# Nanobody design against a Chloroflexota DUF4180 domain-containing protein

The target, a DUF4180 domain-containing protein from Chloroflexota: MADTLTTIQGVQMLVCAPDGKKLTGESEAVELIGETMYHGVDWILMPVERLDANFFQLKNRLAGHIIQKFVTYRKRLVILGDISSYVEQSSAFKAFVAETNRGTQIWFLKDLTELAARLEHMQQRECQ

The starting nanobody, numbered sequentially like the target: QVQLQESGGGLVQPGGSLRLSCAASGRTVSTDLMSWFRQAPGKEREFVAVATGGGGITFYADSVQGRFTVSRDDAKNTVYLQMNSLKPEDTAVYYCAINRRPNRFRVYQYWGQGTQVTVSA

Predicted complex (target, then binder):
């Protein structure tokens, strides 16, 4: 299944296929960022299936390194899916998700309904 | 809005060097992401390098890391790609691109017309 372009709440996004190449390090992040630059989009919708278990282990610093690449290129990454098992297993990860979700660049969201609501809220604040 | 003009392509032997230029006109682009892509015959266009606005931050595809250097001259509204240690697999049409971000929801993308680089024994 190939990655696709779609529009959600008027925002064009690169939607990563769930069975695509896993985002295992900075090199894979650069490749994905290049794909977004080719298509002229800044928003990436990443299903949780594209992340491996090492992403969720904060002491190896992998999540921070990967996220910093997207932040540096001013890309907005939405990680979509159920991460409750990781959150329940680690209070450090729970805090990381909560803090990350307070910003506007990286979001851990359950589903598209939640994404649509967040986008709508953000767009209303921008117009004000 | 903005027009991009690439130059500096040509024929070079393996191990040689070329410097590509991409001049922007129509507006100042000093705060935009400026990037290089390439497309070899029969292949999809691929990312090569990017320079962020405000200088200092550059990133490269693994295949060119250590051989290519991207730089910006914001006073001339121009981005450069210095290509050293060229290999036959670097043969492609090289494109300059700019990503303009009027807000965090929209990107407008502008492409140059491309310049041919041929690395041939």
């Amino acid at each position: 299944m190939a990655d696709t372009l779609t529009t959600i709440q008027g925002v064009q996004m690169l939607v990563c296929a769930p069975d695509g190449k896993k985002l295992t390090g900075e090199s894979e992040a650069v490749e994905l960022i290049g794909e977004t630059m080719y298509h002229g989009v800044d928003w990436i919708l990443m299903p949780v299936e594209r992340l491996d278990a090492n992403f969720f282990q904060l002491k190896n610093r992998l999540a921070g390194h990967i996220i910093q690449k997207f932040v540096t290129y001013r890309k907005r990454l939405v990680i979509l899916g159920d991460i409750s098992s990781y959150v329940e297993q680690s209070s450090a990860f729970k805090a990381f998700v909560a803090e990350t979700n307070r910003g506007t660049q990286i979001w851990f969201l359950k589903d598209l309904t939640e994404l649509a609501a967040r986008l709508e809220h953000m767009q209303q604040r921008e117009c004000q | 809005q903005v027009q991009l003009q690439e130059s500096g392509g040509g024929l070079v032997q393996p191990g040689g060097s070329l410097r590509l230029s991409c001049a922007a006109s129509g507006r100042t682009v000093s705060t935009d992401l400026m990037s290089w892509f390439r497309q070899a015959p029969g292949k999809e266009r691929e990312f090569v390098a990017v320079a962020t606005g405000g200088g200092g931050i550059t990133f490269y595809a693994d295949s060119v890391q250590g051989r290519f250097t991207v730089s910006r001259d914001d006073a001339k509204n121009t981005v450069y790609l210095q290509m050293n240690s060229l290999k036959p697999e670097d043969t492609a049409v090289y494109y300059c691109a700019i990503n303009r971000r009027p807000n965090r929801f929209r990107v407008y993308q502008y492409w140059g017309q491309g310049t041919q680089v041929t690395v041939s024994a």

All structures and effects described here are model predictions, with no experimental test behind them.

## The CDR3 arginines and the CDR2 patch

Step 1, R101Y/R104L, ranks worse than the starting design. In CDR3, R101 forms a salt bridge with target D42, and R104 forms another with target E126. Neither replacement can pair with an acid, which may explain the loss, but the variant cannot be placed reliably, so its contacts are unknown.

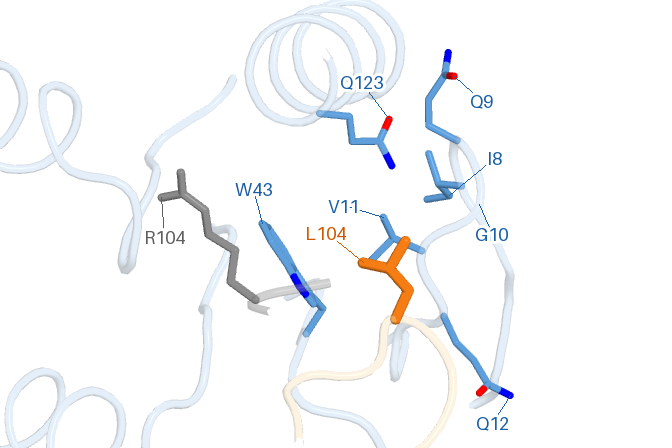
R104L overlaid on the earlier design's pose near target V11, Q12 and W43, with the old side chain gray, the new one orange and target residues blue. In every panel, a dashed line is a polar contact in that particular model; some don't hold up in repeat predictions, and the text doesn't count them.

Step 2, I57P/F59L in CDR2, ranks far better and becomes the incumbent. P57 keeps the contact with target T72 and adds Y73. Where F59 met only Y73, L59 also reaches target V30 and I33, suggesting that leucine fits this hydrophobic helical surface better. Elsewhere, binder L33 and N99 engage target M37 as binder F47 leaves it. The two substitutions share the credit.

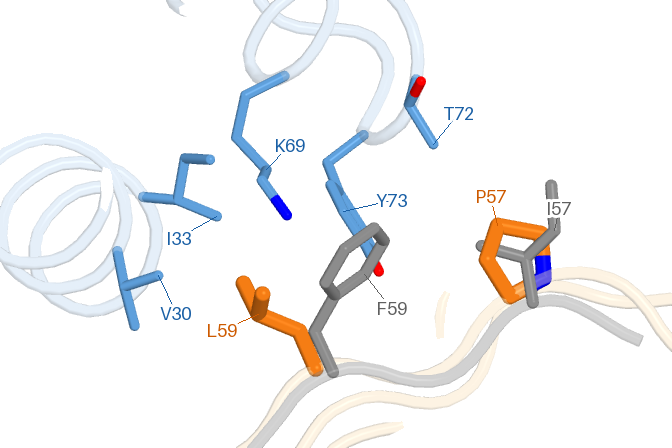
I57P/F59L beside target V30, I33, T72 and Y73.

With L59P/Q109R, step 3 scores far below the incumbent. P59 loses target I33. In CDR3, Q109 hydrogen-bonds to the backbone of target M37 and Y38 and touches G40, whereas R109 holds only Y38. Both sites lose contact, so either could be responsible.

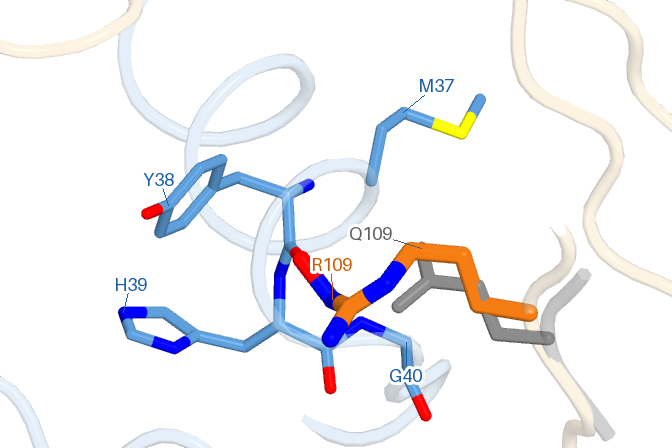
Q109R beside target M37, Y38, H39 and G40.

Predicted affinity is much lower for step 4, P57W/V107Y. P57 rests against target T72 and Y73, and V107 in CDR3 lies along the target's G40–D42 loop. Large aromatic rings may crowd these sites, though the variant yields no dependable structure to confirm this.

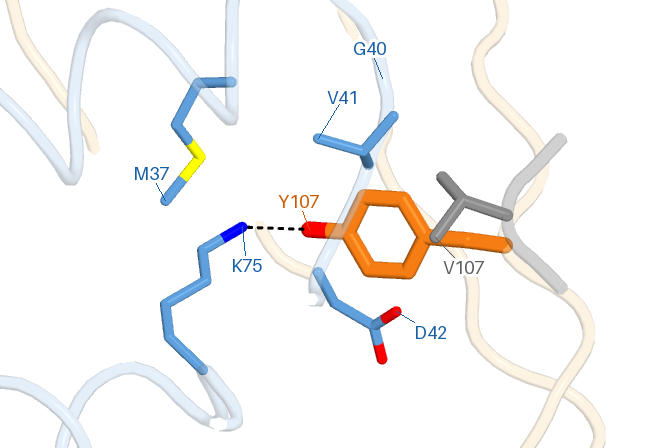
V107Y near target G40, V41 and D42.

Step 5, L33I/L59A, scores level with the incumbent and is not kept. In CDR1, the new isoleucine extends the contact from target M37 to Y73 and R74. A59 gives up target I33 but retains V30 and Y73, gaining a backbone hydrogen bond to the latter. The changes may offset each other, or position 59 may simply tolerate a small side chain.

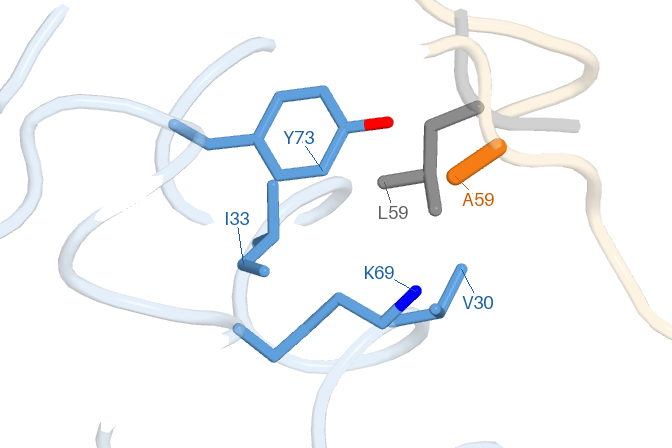
L59A beside target V30, I33, K69 and Y73.

Step 6, L59F/N99Q, ranks far worse. F59 keeps leucine's partners and adds target G34, while Q99 in CDR3 preserves the hydrogen bond to the backbone of target M37. Binder R101 now lies near the positively charged target K75, but the contacts offer little to explain so large a drop.

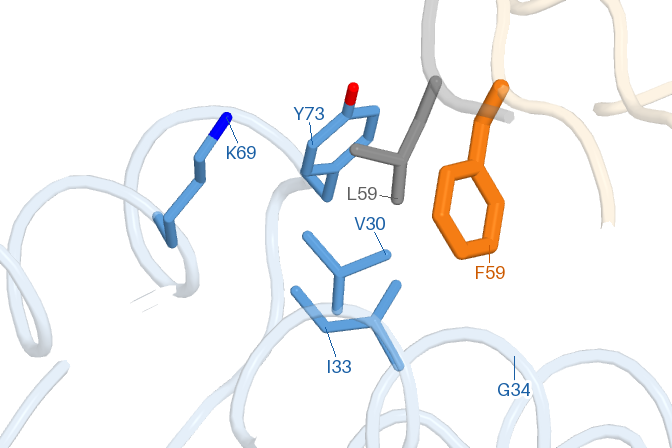
L59F beside target V30, I33, G34 and Y73.

## CDR3 along the target's strands and loops

In step 7, T58N/F105P scores far below the incumbent. N58 in CDR2 keeps its backbone hydrogen bond to target Y73. F105 in CDR3 spans target V11, W43, M122, Q123 and E126, but proline reaches only V11, and neighbouring R104 loses its backbone hydrogen bond to W43. Vacating this largely hydrophobic site is the likelier cause.

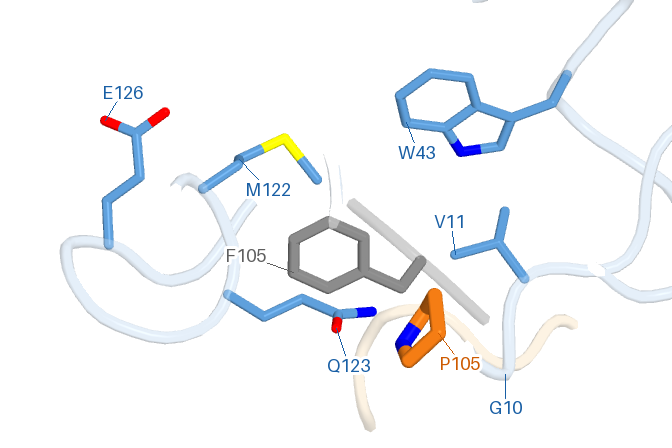
F105P beside target V11, W43, M122, Q123 and E126.

Step 8, S35D/R101M, has much lower predicted affinity. M101 still lies against target D42 and R74, but cannot form the salt bridge to D42. In CDR1, D35 turns a glancing contact with target M37 into a closer one, setting a charge against a nonpolar side chain. Either change could be costly.

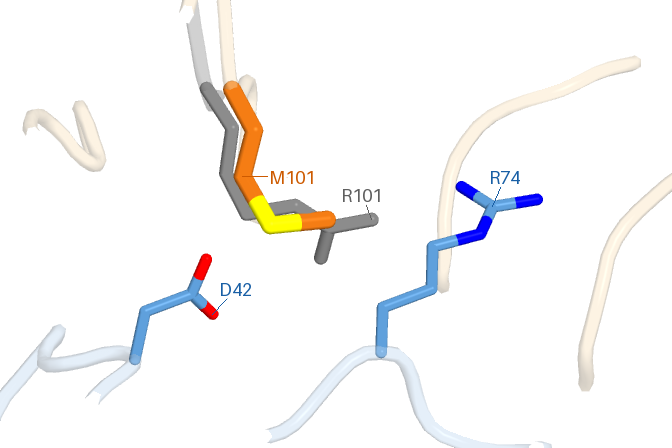
R101M beside target D42 and R74.

R101Y/V107R, step 9, also ranks far worse. Y101 trades the salt bridge for hydrogen bonds to target D42 and K75. R107 bonds to the backbone of target G40 but loses V41. Binder L33 and N99 both let go of target M37, and Q109 loses its bond to target Y38, suggesting that the disturbance spreads beyond the substituted sites.

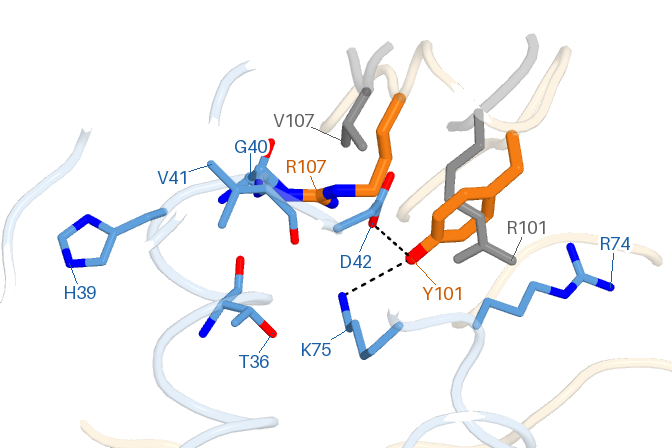
R101Y/V107R beside target G40, V41, D42, R74 and K75.

Step 10, L59F/V107P, scores far below the incumbent. It replaces both the leucine against target V30, I33 and Y73 and the valine along the target's G40–D42 loop. Proline could distort the CDR3 backbone, but with the binding mode uncertain, that remains conjecture.

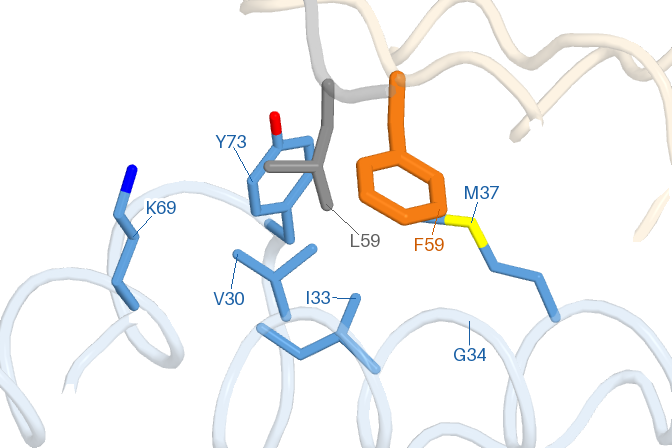
L59F near target V30, I33 and Y73.

Step 11, P102I/Y108L, ranks better and is carried forward. Neither CDR3 position makes lasting contact with the target, before or after. Binder R101 fits less closely against target D42, and V107 loses target V41, so the contacts do not explain the gain. An indirect effect on the loop's shape is possible.

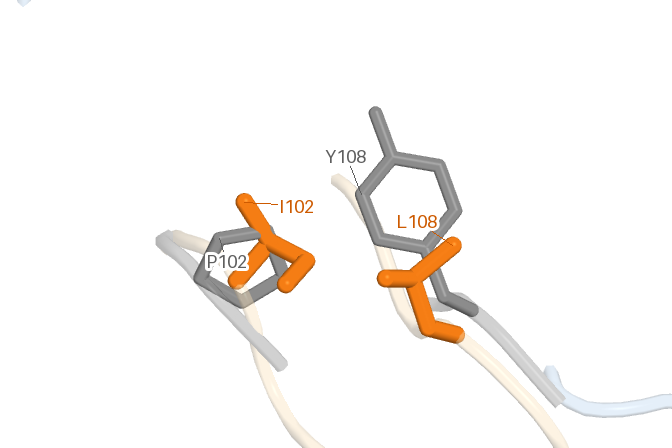
P102I/Y108L, with no target residue close enough to be drawn.

Predicted affinity is lower for step 12, R100K/F105N, than for the new incumbent. Position 100 has no stable contact as either residue. N105 touches target G10 and V11 and bonds to the G10 backbone, but abandons W43, M122, Q123 and E126. A small polar side chain seems a poor replacement for the ring.

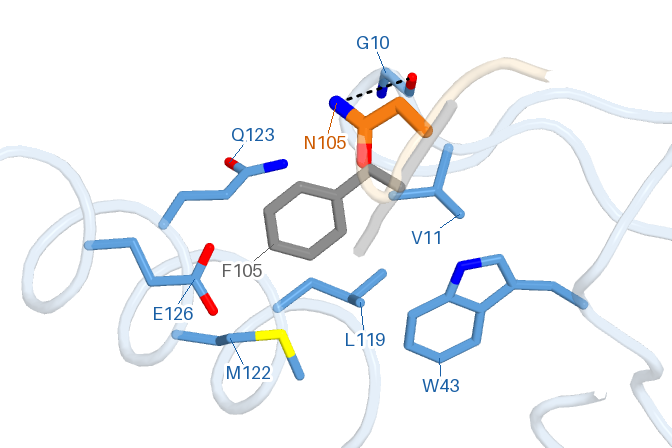
F105N beside target G10, V11, W43 and M122.

## The helical surfaces and the flanks of CDR3

Step 13, P57D/L59F, ranks worse. D57 touches target T72, as proline does. L59 in this incumbent meets target V30, I33, K69 and Y73; F59 keeps only the last two, with a backbone hydrogen bond to Y73. Binder T31 also loses its backbone bond to target R74. Reduced hydrophobic coverage may contribute, although the aspartate's effect cannot be separated.

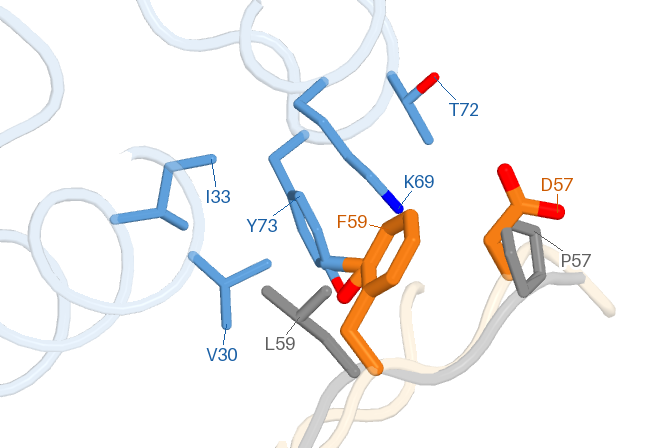
P57D/L59F beside target V30, I33, K69, T72 and Y73.

L33I/N103R in step 14 scores below the incumbent. Here the isoleucine keeps target M37 but loses R74, a contact it gained in step 5. In CDR3, R103 replaces a faint contact with target E126 by a hydrogen bond to its backbone. That bond may not make up for binder T31, T52 and L59 losing target R74, Y73 and K69, respectively.

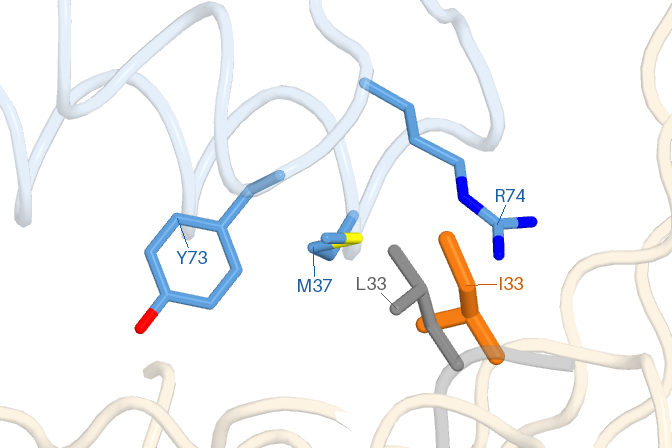
L33I beside target M37, Y73 and R74.

Step 15, R104E/F105L, leaves predicted affinity essentially unchanged, and the incumbent stays. R104 pairs with target E126 while sitting near the like-charged R76. E104 reverses this, pairing with R76 and sitting near E126, so either charge finds both attraction and repulsion. The backbone bond to target W43 survives, and L105 covers all of phenylalanine's partners except E126.

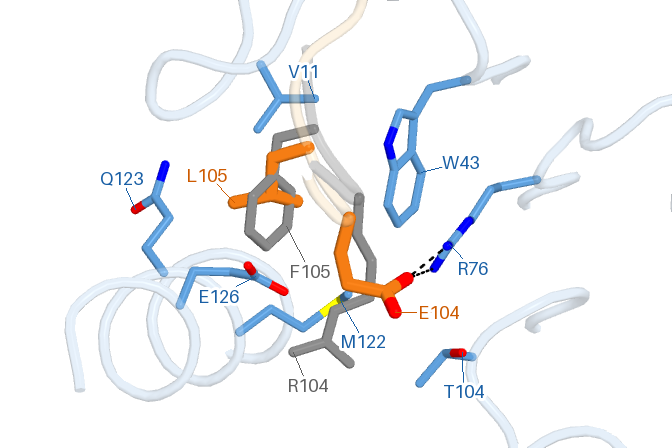
R104E/F105L beside target V11, W43, R76, M122 and E126.

Step 16, L59I/N99Q, ranks far worse. I59 loses target K69 and gains a backbone bond to Y73, while binder T31 and T58 lose theirs to the target. Q99 exchanges the hydrogen bond to target M37 for bonds to D42, K75 and the V41 backbone. Both variants carrying N99Q fall sharply, which casts suspicion on the longer amide, but both also alter position 59.

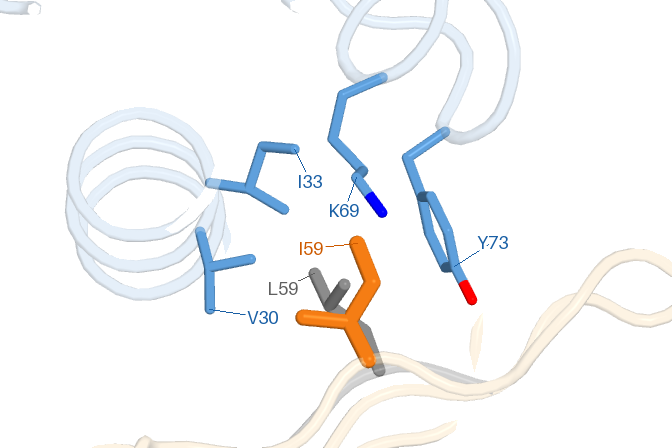
L59I beside target V30, I33, K69 and Y73.

For step 17, L59F/F105L, predicted affinity is much lower. L105 retains all of phenylalanine's partners, F59 loses target K69, and binder N99 eases away from target M37. These modest shifts hardly account for the drop. Since F105L is tolerated alongside R104E, and every return to F59 scores below its incumbent, L59F is the stronger suspect.

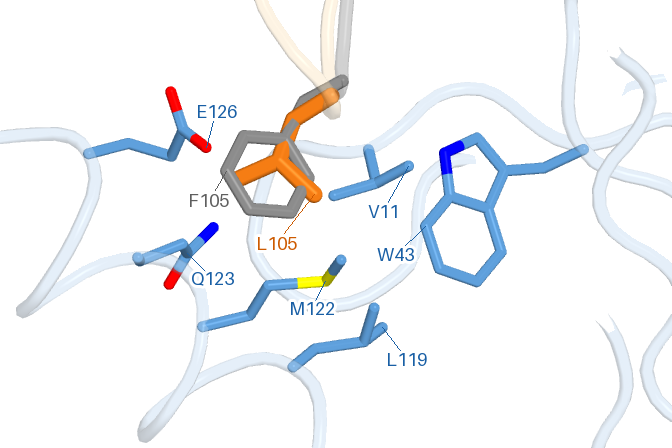
F105L beside target V11, W43, M122, Q123 and E126.

Step 18, L33D/Q109L, ranks better and becomes the incumbent. D33 keeps target M37 but loses R74. L109 gives up glutamine's hydrogen bonds to the backbone of target M37 and Y38 and settles against H39 and G40. Binder R101 regains close contact with target D42 and bonds to the Y73 backbone. Nonpolar contact at 109 or a better seated R101 could explain the gain, but neither substitution is tested alone.

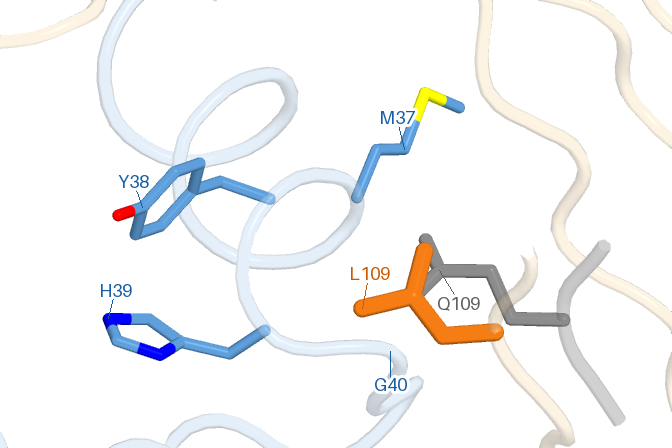
Q109L beside target M37, Y38, H39 and G40.

## The interface as a whole

The best design carries L33D/I57P/F59L/P102I/Y108L/Q109L from steps 2, 11 and 18. It ranks far better than the start, and its interface is predicted with confidence.

Its sequence: QVQLQESGGGLVQPGGSLRLSCAASGRTVSTDDMSWFRQAPGKEREFVAVATGGGGPTLYADSVQGRFTVSRDDAKNTVYLQMNSLKPEDTAVYYCAINRRINRFRVLLYWGQGTQVTVSA

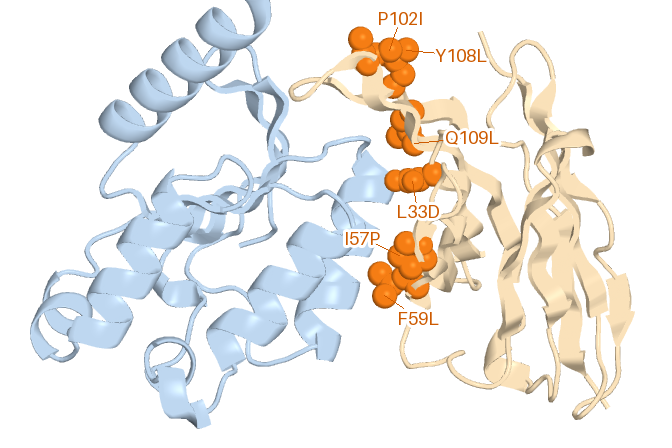
The final complex, with the target pale blue, the binder pale orange and side chains that differ from the start as orange spheres.

The predictions favor a binder that covers the target's helical face while CDR3 runs along the G40–D42 loop to W43. Because every step changes two residues, the preferences at single positions are inferences.

On the helices, the favored pair is a compact P57 against target Y73 and an aliphatic L59 across target V30, I33 and Y73. Alanine at 59 is tolerated alongside L33I, whereas variants with phenylalanine, proline or isoleucine there fare poorly, as do those with tryptophan or aspartate at 57. Binder F37, R45, V50 and W111 surround target M37 and Y38, and binder D62 bonds to target S27; these positions remain unexplored. The short amide of N99 suits the target's M37 backbone. Aspartate is accommodated at binder position 33, although it forms no salt bridge.

In CDR3, the predictions favor arginine at 101 for target D42, a small hydrophobic valine at 107, and leucine at 109 against target H39 and G40. Position 105 appears to need a sizeable hydrophobic side chain for target V11, W43 and M122, preferably phenylalanine. Position 104 can apparently carry either charge, with its backbone bonded to target W43. I102 and L108 are worth keeping together, although they make no steady contact.

The changes to avoid, on this evidence, are lengthening N99, removing the charge at 101, placing proline or a small polar residue at 105, and putting tyrosine, arginine or proline at 107. Extra hydrogen bonds alone are a poor guide, since several lower-ranking variants gain them.